The target is a DUF2693 domain-containing protein from a Flavobacteriales bacterium.

Target sequence: MNLVKETVAQMKGIPEEKELVEALQKAIFEITFNKLDGEERIMTCTKITDMIPEESRPKTDKKAKEGTVTVWDINAKGWRSFRYDRVTKAVPCIF

Starting binder sequence: SDNAEEAVAIIDEMAAGIDSRYYSRLNMIRAKQIMTDMLRGRIRRVIASGEASPDELRELERVERALARAERRLEREYERERRAQQ

Predicted complex (target, then binder):
Amino acid sequence: MNLVKETVAQMKGIPEEKELVEALQKAIFEITFNKLDGEERIMTCTKITDMIPEESRPKTDKKAKEGTVTVWDINAKGWRSFRYDRVTKAVPCIF
Amino acid sequence: SDNAEEAVAIIDEMAAGIDSRYYSRLNMIRAKQIMTDMLRGRIRRVIASGEASPDELRELERVERALARAERRLEREYERERRAQQ
Repeated sequence: MNLVKETVAQMKGIPEEKELVEALQKAIFEITFNKLDGEERIMTCTKITDMIPEESRPKTDKKAKEGTVTVWDINAKGWRSFRYDRVTKAVPCIF
Repeated sequence: SDNAEEAVAIIDEMAAGIDSRYYSRLNMIRAKQIMTDMLRGRIRRVIASGEASPDELRELERVERALARAERRLEREYERERRAQQ
């Protein structure tokens, strides 16, 4: 009986890794994650091709390393990777 | 019965936590659309898992339908706001 309530409550949480990676291809996200040194980082990022300068776009569809997500950091104008298991918040936005 | 209402309310709560550097009325509506679609997908996967009892399945389907209605409302709101900004 609690499956419904648990599913709904878990909707507040961070998207599943596959869901987040797929959504990043269609949206910009504000992602909060902890670095290995314990520092919290907040990043505005995306995988939307049109928002990445053509010269910076990957030439192949390489898979990310296990447990990591690679994104374009909009403010830093460069690629960044983070571990999914260190994400504490992920919300979409439109740039 | 109230699960559907809670699901829709969660979208508003999550959107309120967005850093406002890129915040606009259109940005907020789009973020909610994306969140709604992601949550509908999660509901469908739970339905497909076969873990739900018949009563739970009916309630999950009600939640999914409520999110579908919310998504259609957000689409109309987005279009209305987009036109107002032109």

Every structure here was predicted and every statement about binding was inferred from those predictions, with nothing measured.

The first step changed the binder's N to Y at position 3, I to F at 18 and D to E at 55. The calculation was indifferent. In helix 1, N3 had rested on target V4, and the larger tyrosine also reached K5 and V8. F18 kept the loop's contact with target V91, while position 55 had no lasting contact either way. The extra packing brought no net benefit, so the starting design remained the baseline.

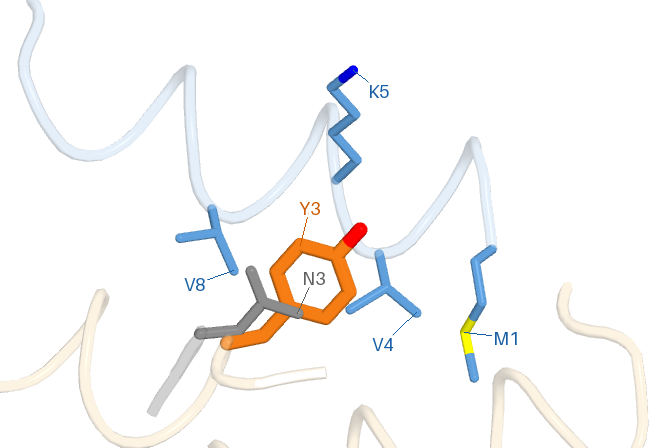
N to Y at position 3 beside target M1, V4, K5 and V8, with the old side chain gray, the new one orange and target residues blue. Here and below, any dashes link polar atoms that lie close in one sampled model; a bond that most other predictions lack is treated as absent in the text.

Step two made a single change, E to Y at position 56, which was strongly disfavored by the calculation. From helix 3, the glutamate had lain against target M1 and V4 and hydrogen-bonded to the backbone of L3. With tyrosine, the binder could no longer be placed reliably. A rigid ring may fit poorly against the start of the target's helix, where a slender polar chain had sat.

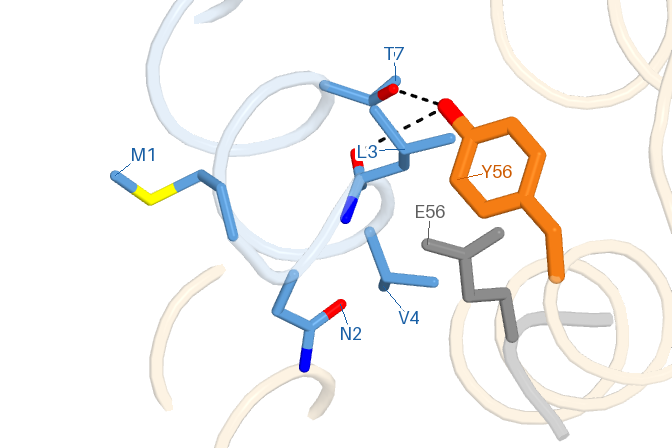
E to Y at position 56, near target M1, N2, L3, V4 and T7.

Next came E to L at position 6, R to N at 42 and E to L at 56. The calculation strongly disfavored the set. E6 had touched target V8, while R42, in helix 2, had formed a salt bridge with target E19 and a hydrogen bond to the Q10 backbone. Asparagine is short and neutral, and leucine cannot hydrogen-bond through its side chain. No dependable complex emerged, and the blame could not be divided.

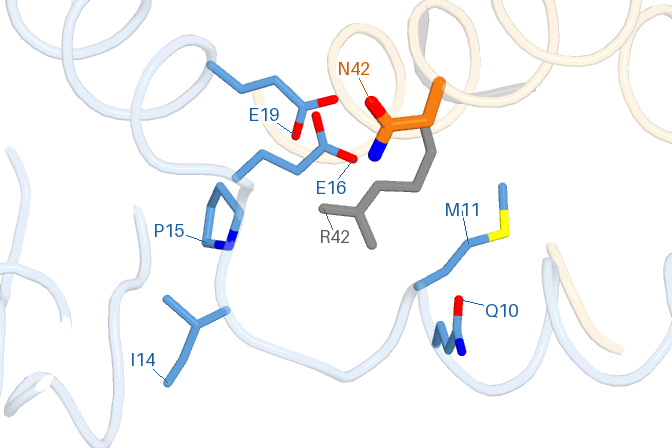
R to N at position 42, overlaid on the baseline pose with target Q10, M11, I14, P15, E16 and E19.

The fourth step combined E to D at position 13, D to S at 19 and V to R at 46, and was heavily disfavored. Serine removed a negative charge near target E30, which might have been expected to help. However, the salt bridge from position 13 to target K12 now depended on a shorter side chain, and a charge replaced the valine against target L3. Either might explain the uncertain binding mode.

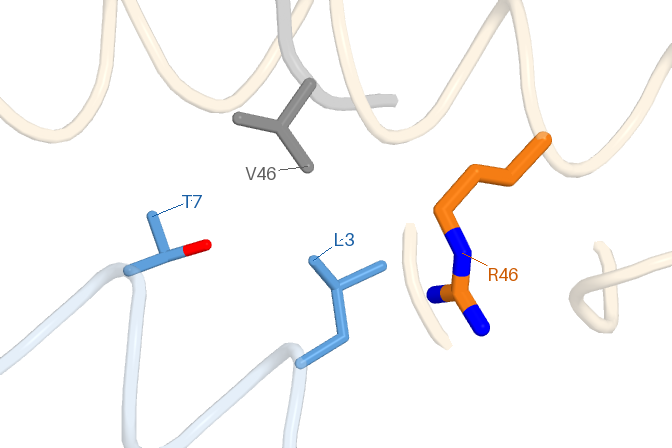
V to R at position 46, overlaid on the baseline pose with target L3 and T7.

Changing E to Y at position 13, I to K at 18 and A to M at 52 was also strongly disfavored. The set removed the acid paired with target K12, put a positive charge by target V91 and K89, and enlarged a loop residue that had only grazed target L3. The model did not settle on an arrangement, leaving the cause open.

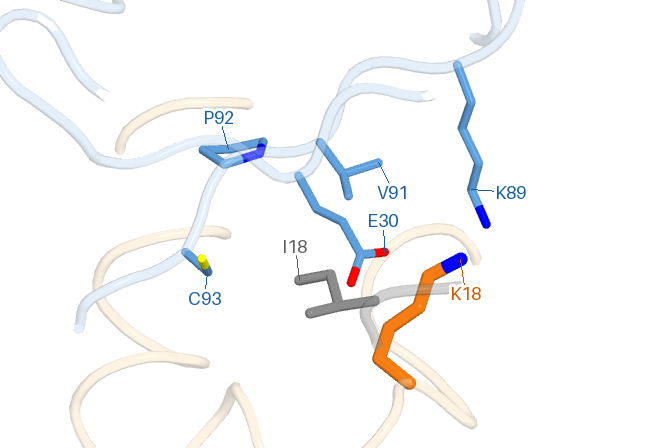
I to K at position 18, overlaid on the baseline pose with target E30, K89, V91, P92 and C93.

Step six changed G to S at position 17, L to H at 26 and V to L at 46. The calculation neither favored nor disfavored it. L46 kept target L3 and extended to T7, while H26 stayed peripheral. S17 lacked the glycine's backbone hydrogen bond to target K89, and binder I18 lost its contact with V91. Gains and losses may have cancelled, and the baseline stood.

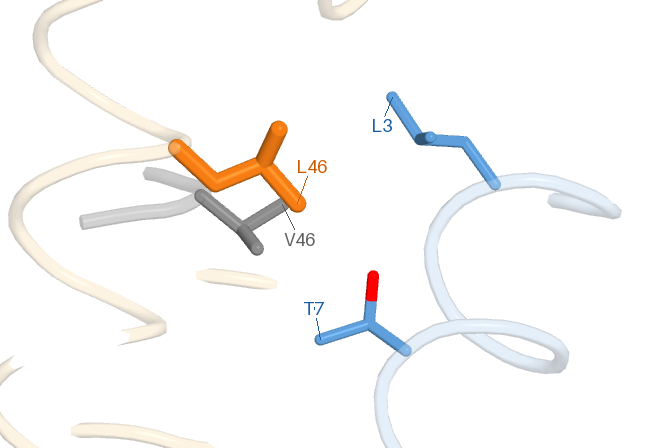
V to L at position 46, with target L3 and T7.

In step seven, helix 2 received A to M at position 31, M to I at 38 and R to L at 42. These were strongly disfavored by the calculation. A31 had sat against target P92, and M38 against P15 and A23. Added bulk at 31, branching at 38 and loss of the charge facing target E19 were all plausible reasons why no credible complex was predicted.

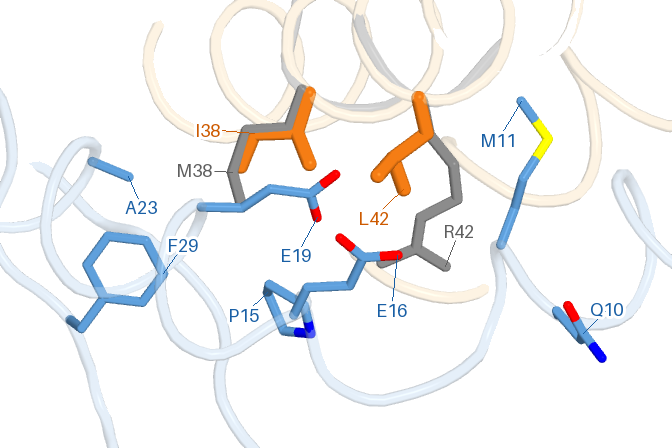
R to L at position 42 and M to I at 38, overlaid on the baseline pose with target Q10, M11, P15, E16, E19, A23 and F29.

Step eight, I to M at position 10, R to Y at 21 and V to F at 46, was sharply disfavored. I10 had nestled among target V8, M11 and K12, whereas R21 had only skimmed target E30. Methionine may have filled that space less well, or phenylalanine may have crowded target L3, but the placement was too uncertain to tell.

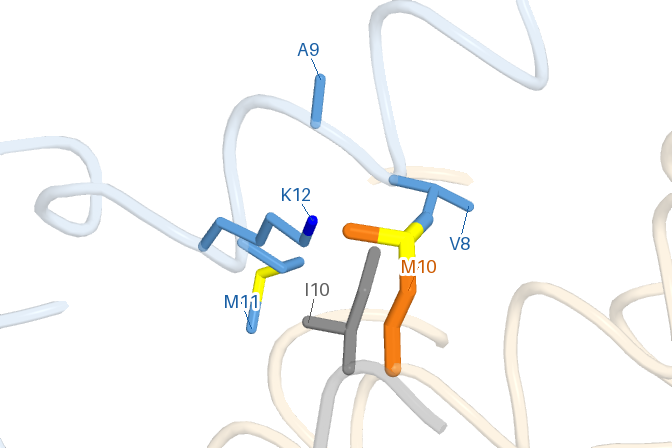
I to M at position 10, with target V8, A9, M11 and K12.

The ninth step was R to K at position 42 alone, and the calculation showed no preference. Lysine gave up the hydrogen bond to the target's Q10 backbone but kept the E19 salt bridge and lay along Q10 and M11. This suggested that a long, positive side chain mattered more than that hydrogen bond. The baseline kept arginine.

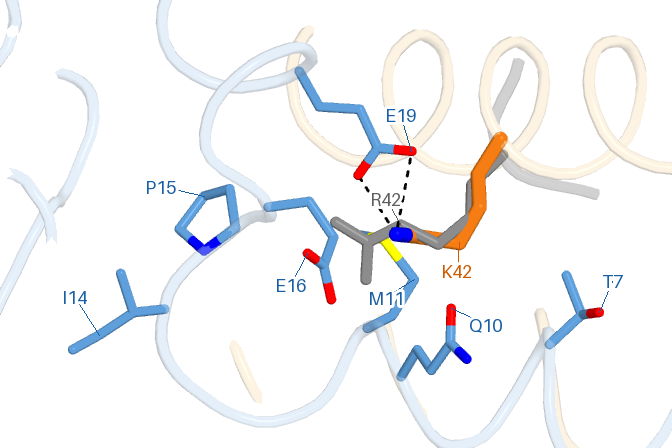
R to K at position 42, with target T7, Q10, M11, I14, P15, E16 and E19.

Step ten brought A to D at position 31, L to Y at 60 and L to Q at 67. The calculation came down strongly against it, offering no reliable complex. Polar groups now occupied positions that had touched the nonpolar target residues P92 and V4. L67 had made no consistent target contact, so any effect there may have come through the binder's own fold.

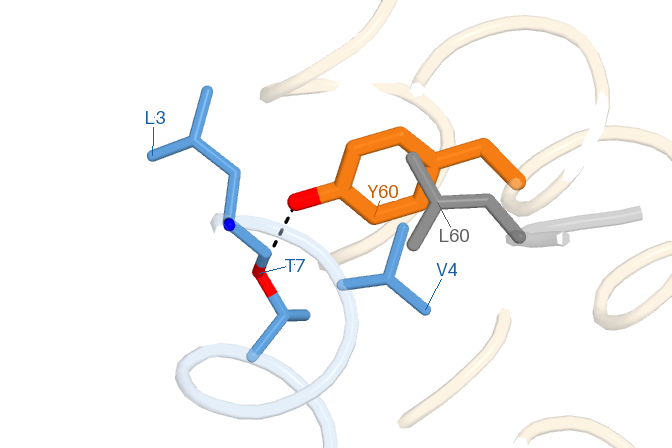
L to Y at position 60, with target L3, V4 and T7.

Step eleven changed I to F at position 18, Y to W at 22 and L to F at 39. It was plainly favored by the calculation and became the baseline. L39 had touched target M11, and phenylalanine spread across T7 and V8 as well. F18 stayed on target V91, W22 had no persistent contact, and binder R45 gained a salt bridge with target E16. Broader coverage of the target helix by F39 was an attractive explanation, though it was never tested alone.

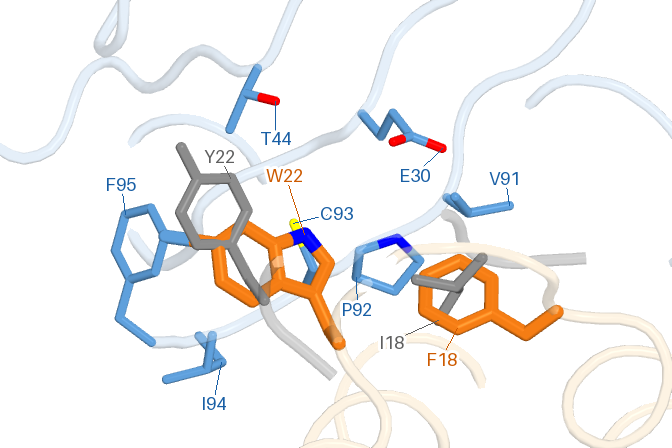
Y to W at position 22 and I to F at 18, with target E30, T44, V91, P92, C93, I94 and F95.

On that baseline, step twelve changed only M to K at position 14. The calculation clearly favored it, and it was carried forward. Methionine had simply leaned on target K12, whereas lysine hydrogen-bonded to the backbone of K12 and G13. Its amine probably suited the exposed carbonyls where the target's helix ends. The salt bridge to target K12 also shifted from binder E13 to E6.

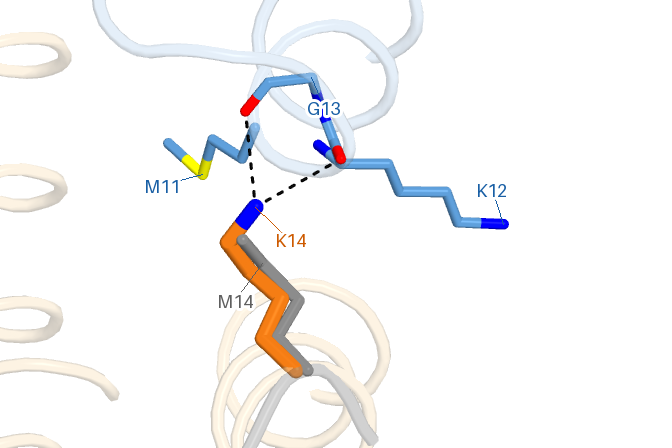
M to K at position 14, with target M11, K12 and G13.

Step thirteen introduced A to Y at position 31, R to Y at 42 and L to V at 60, and was strongly disfavored. It put a large ring where alanine had just brushed target P92, removed the charge paired with target E19 and shortened the residue on target V4. The predicted complex became unreliable, as in the earlier sets that neutralized position 42 or enlarged 31, although none isolated those changes.

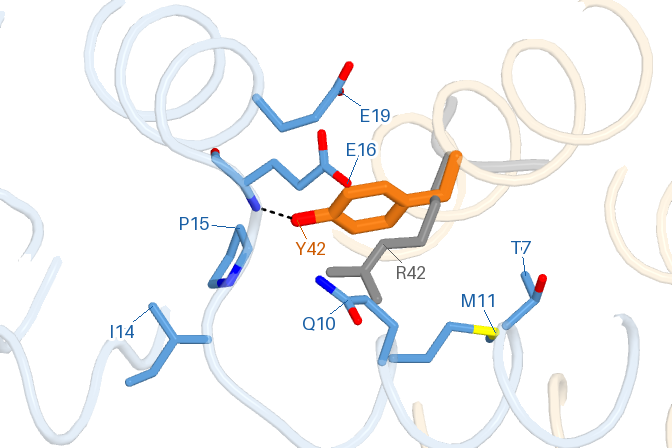
R to Y at position 42, with target T7, Q10, M11, I14, P15, E16 and E19.

With N to S at position 3, E to Q at 6 and E to Q at 56, step fourteen left the calculation essentially unmoved and was not kept. S3 made only glancing contact, and Q6 held target V8 without the K12 salt bridge. Q56 stayed on target V4 but lost the hydrogen bond to L3. Neither that bond nor the charge at 56 seemed essential, which pointed to shape as tyrosine's problem in step two.

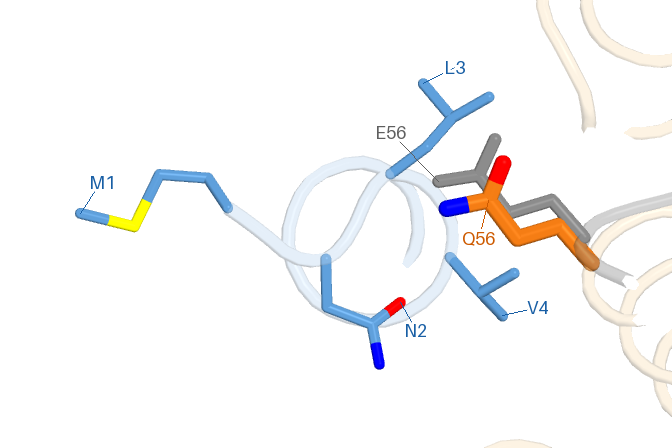
E to Q at position 56, with target M1, N2, L3 and V4.

Step fifteen changed M to I at position 35, V to I at 46 and L to F at 60. The calculation rated it level with the baseline, which stayed. I35 still met target P92, I46 traded target L3 for T7, and F60 covered L3 and T7 in addition to V4. Binder R42 meanwhile lost its hydrogen bond to target Q10. These nonpolar replacements appeared tolerable, without any net advantage.

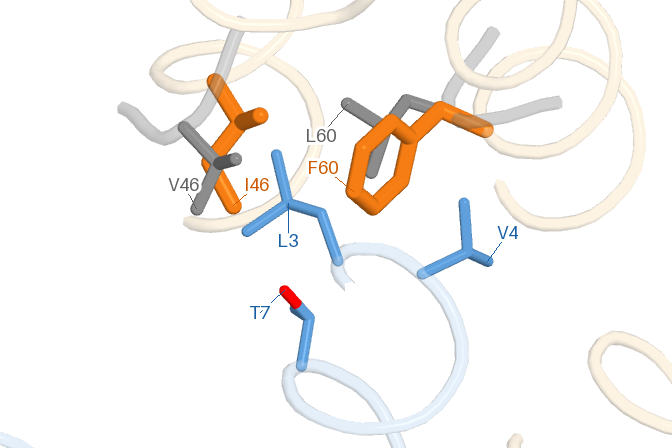
L to F at position 60 and V to I at 46, with target L3, V4 and T7.

Step sixteen combined F to E at position 18, I to L at 34 and E to R at 51. The calculation plainly favored it, making it the new baseline. I34 had touched target A27 and P92, while leucine reached A23, K26, F29, P92 and F95. R51 settled against target L3, which glutamate had hardly reached, and E18 kept the contact with target V91. Leucine's fit into this largely hydrophobic patch may have driven the gain, but the changes were not separated.

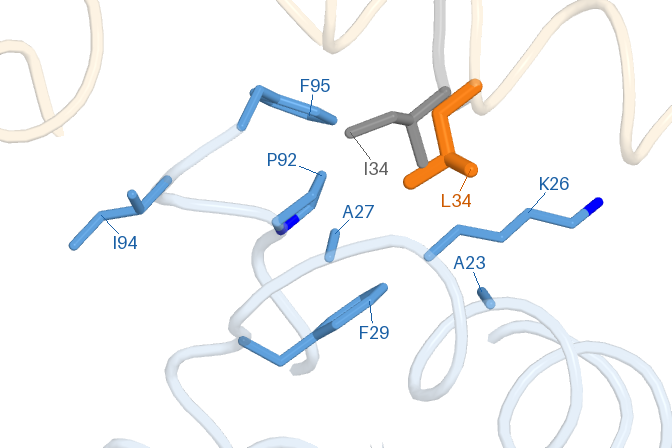
I to L at position 34, with target A23, K26, A27, F29, P92, I94 and F95.

That design was the best overall, strongly favored over the start and with a confidently predicted interface. It carried binder K14, E18, W22, L34, F39 and R51.

Final binder sequence: SDNAEEAVAIIDEKAAGEDSRWYSRLNMIRAKQLMTDMFRGRIRRVIASGRASPDELRELERVERALARAERRLEREYERERRAQQ

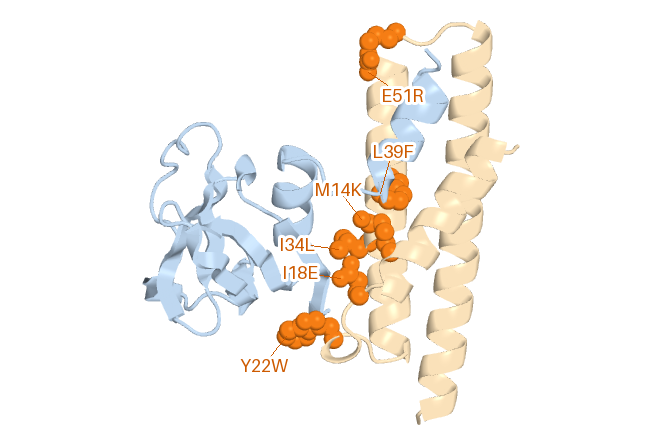
The final complex, with the target pale blue, the binder pale orange and side chains that differ from the start as orange spheres.

The predictions favored a binder that covered two nonpolar regions. Along the target's first helix, binder I10 and F39 met M11, while V46 and L60 met L3 and V4. Leucine or isoleucine at 46 and phenylalanine at 60 were tolerated. At the patch around target F29, P92 and F95, the favored design placed L34 beside a small A31.

Around these regions, the predictions favored lysine at binder position 14 for the backbone of target K12 and G13, the only gain traced to a single change. They also supported long, positive side chains at 42 and 45, facing target E16 and E19, and a slender polar residue at 56. Tyrosine at 56 was the clearest thing to avoid. Neutral residues at 42, larger residues at 31, and arginine or phenylalanine at 46 also warranted caution, though they appeared only alongside other changes in disfavored sets.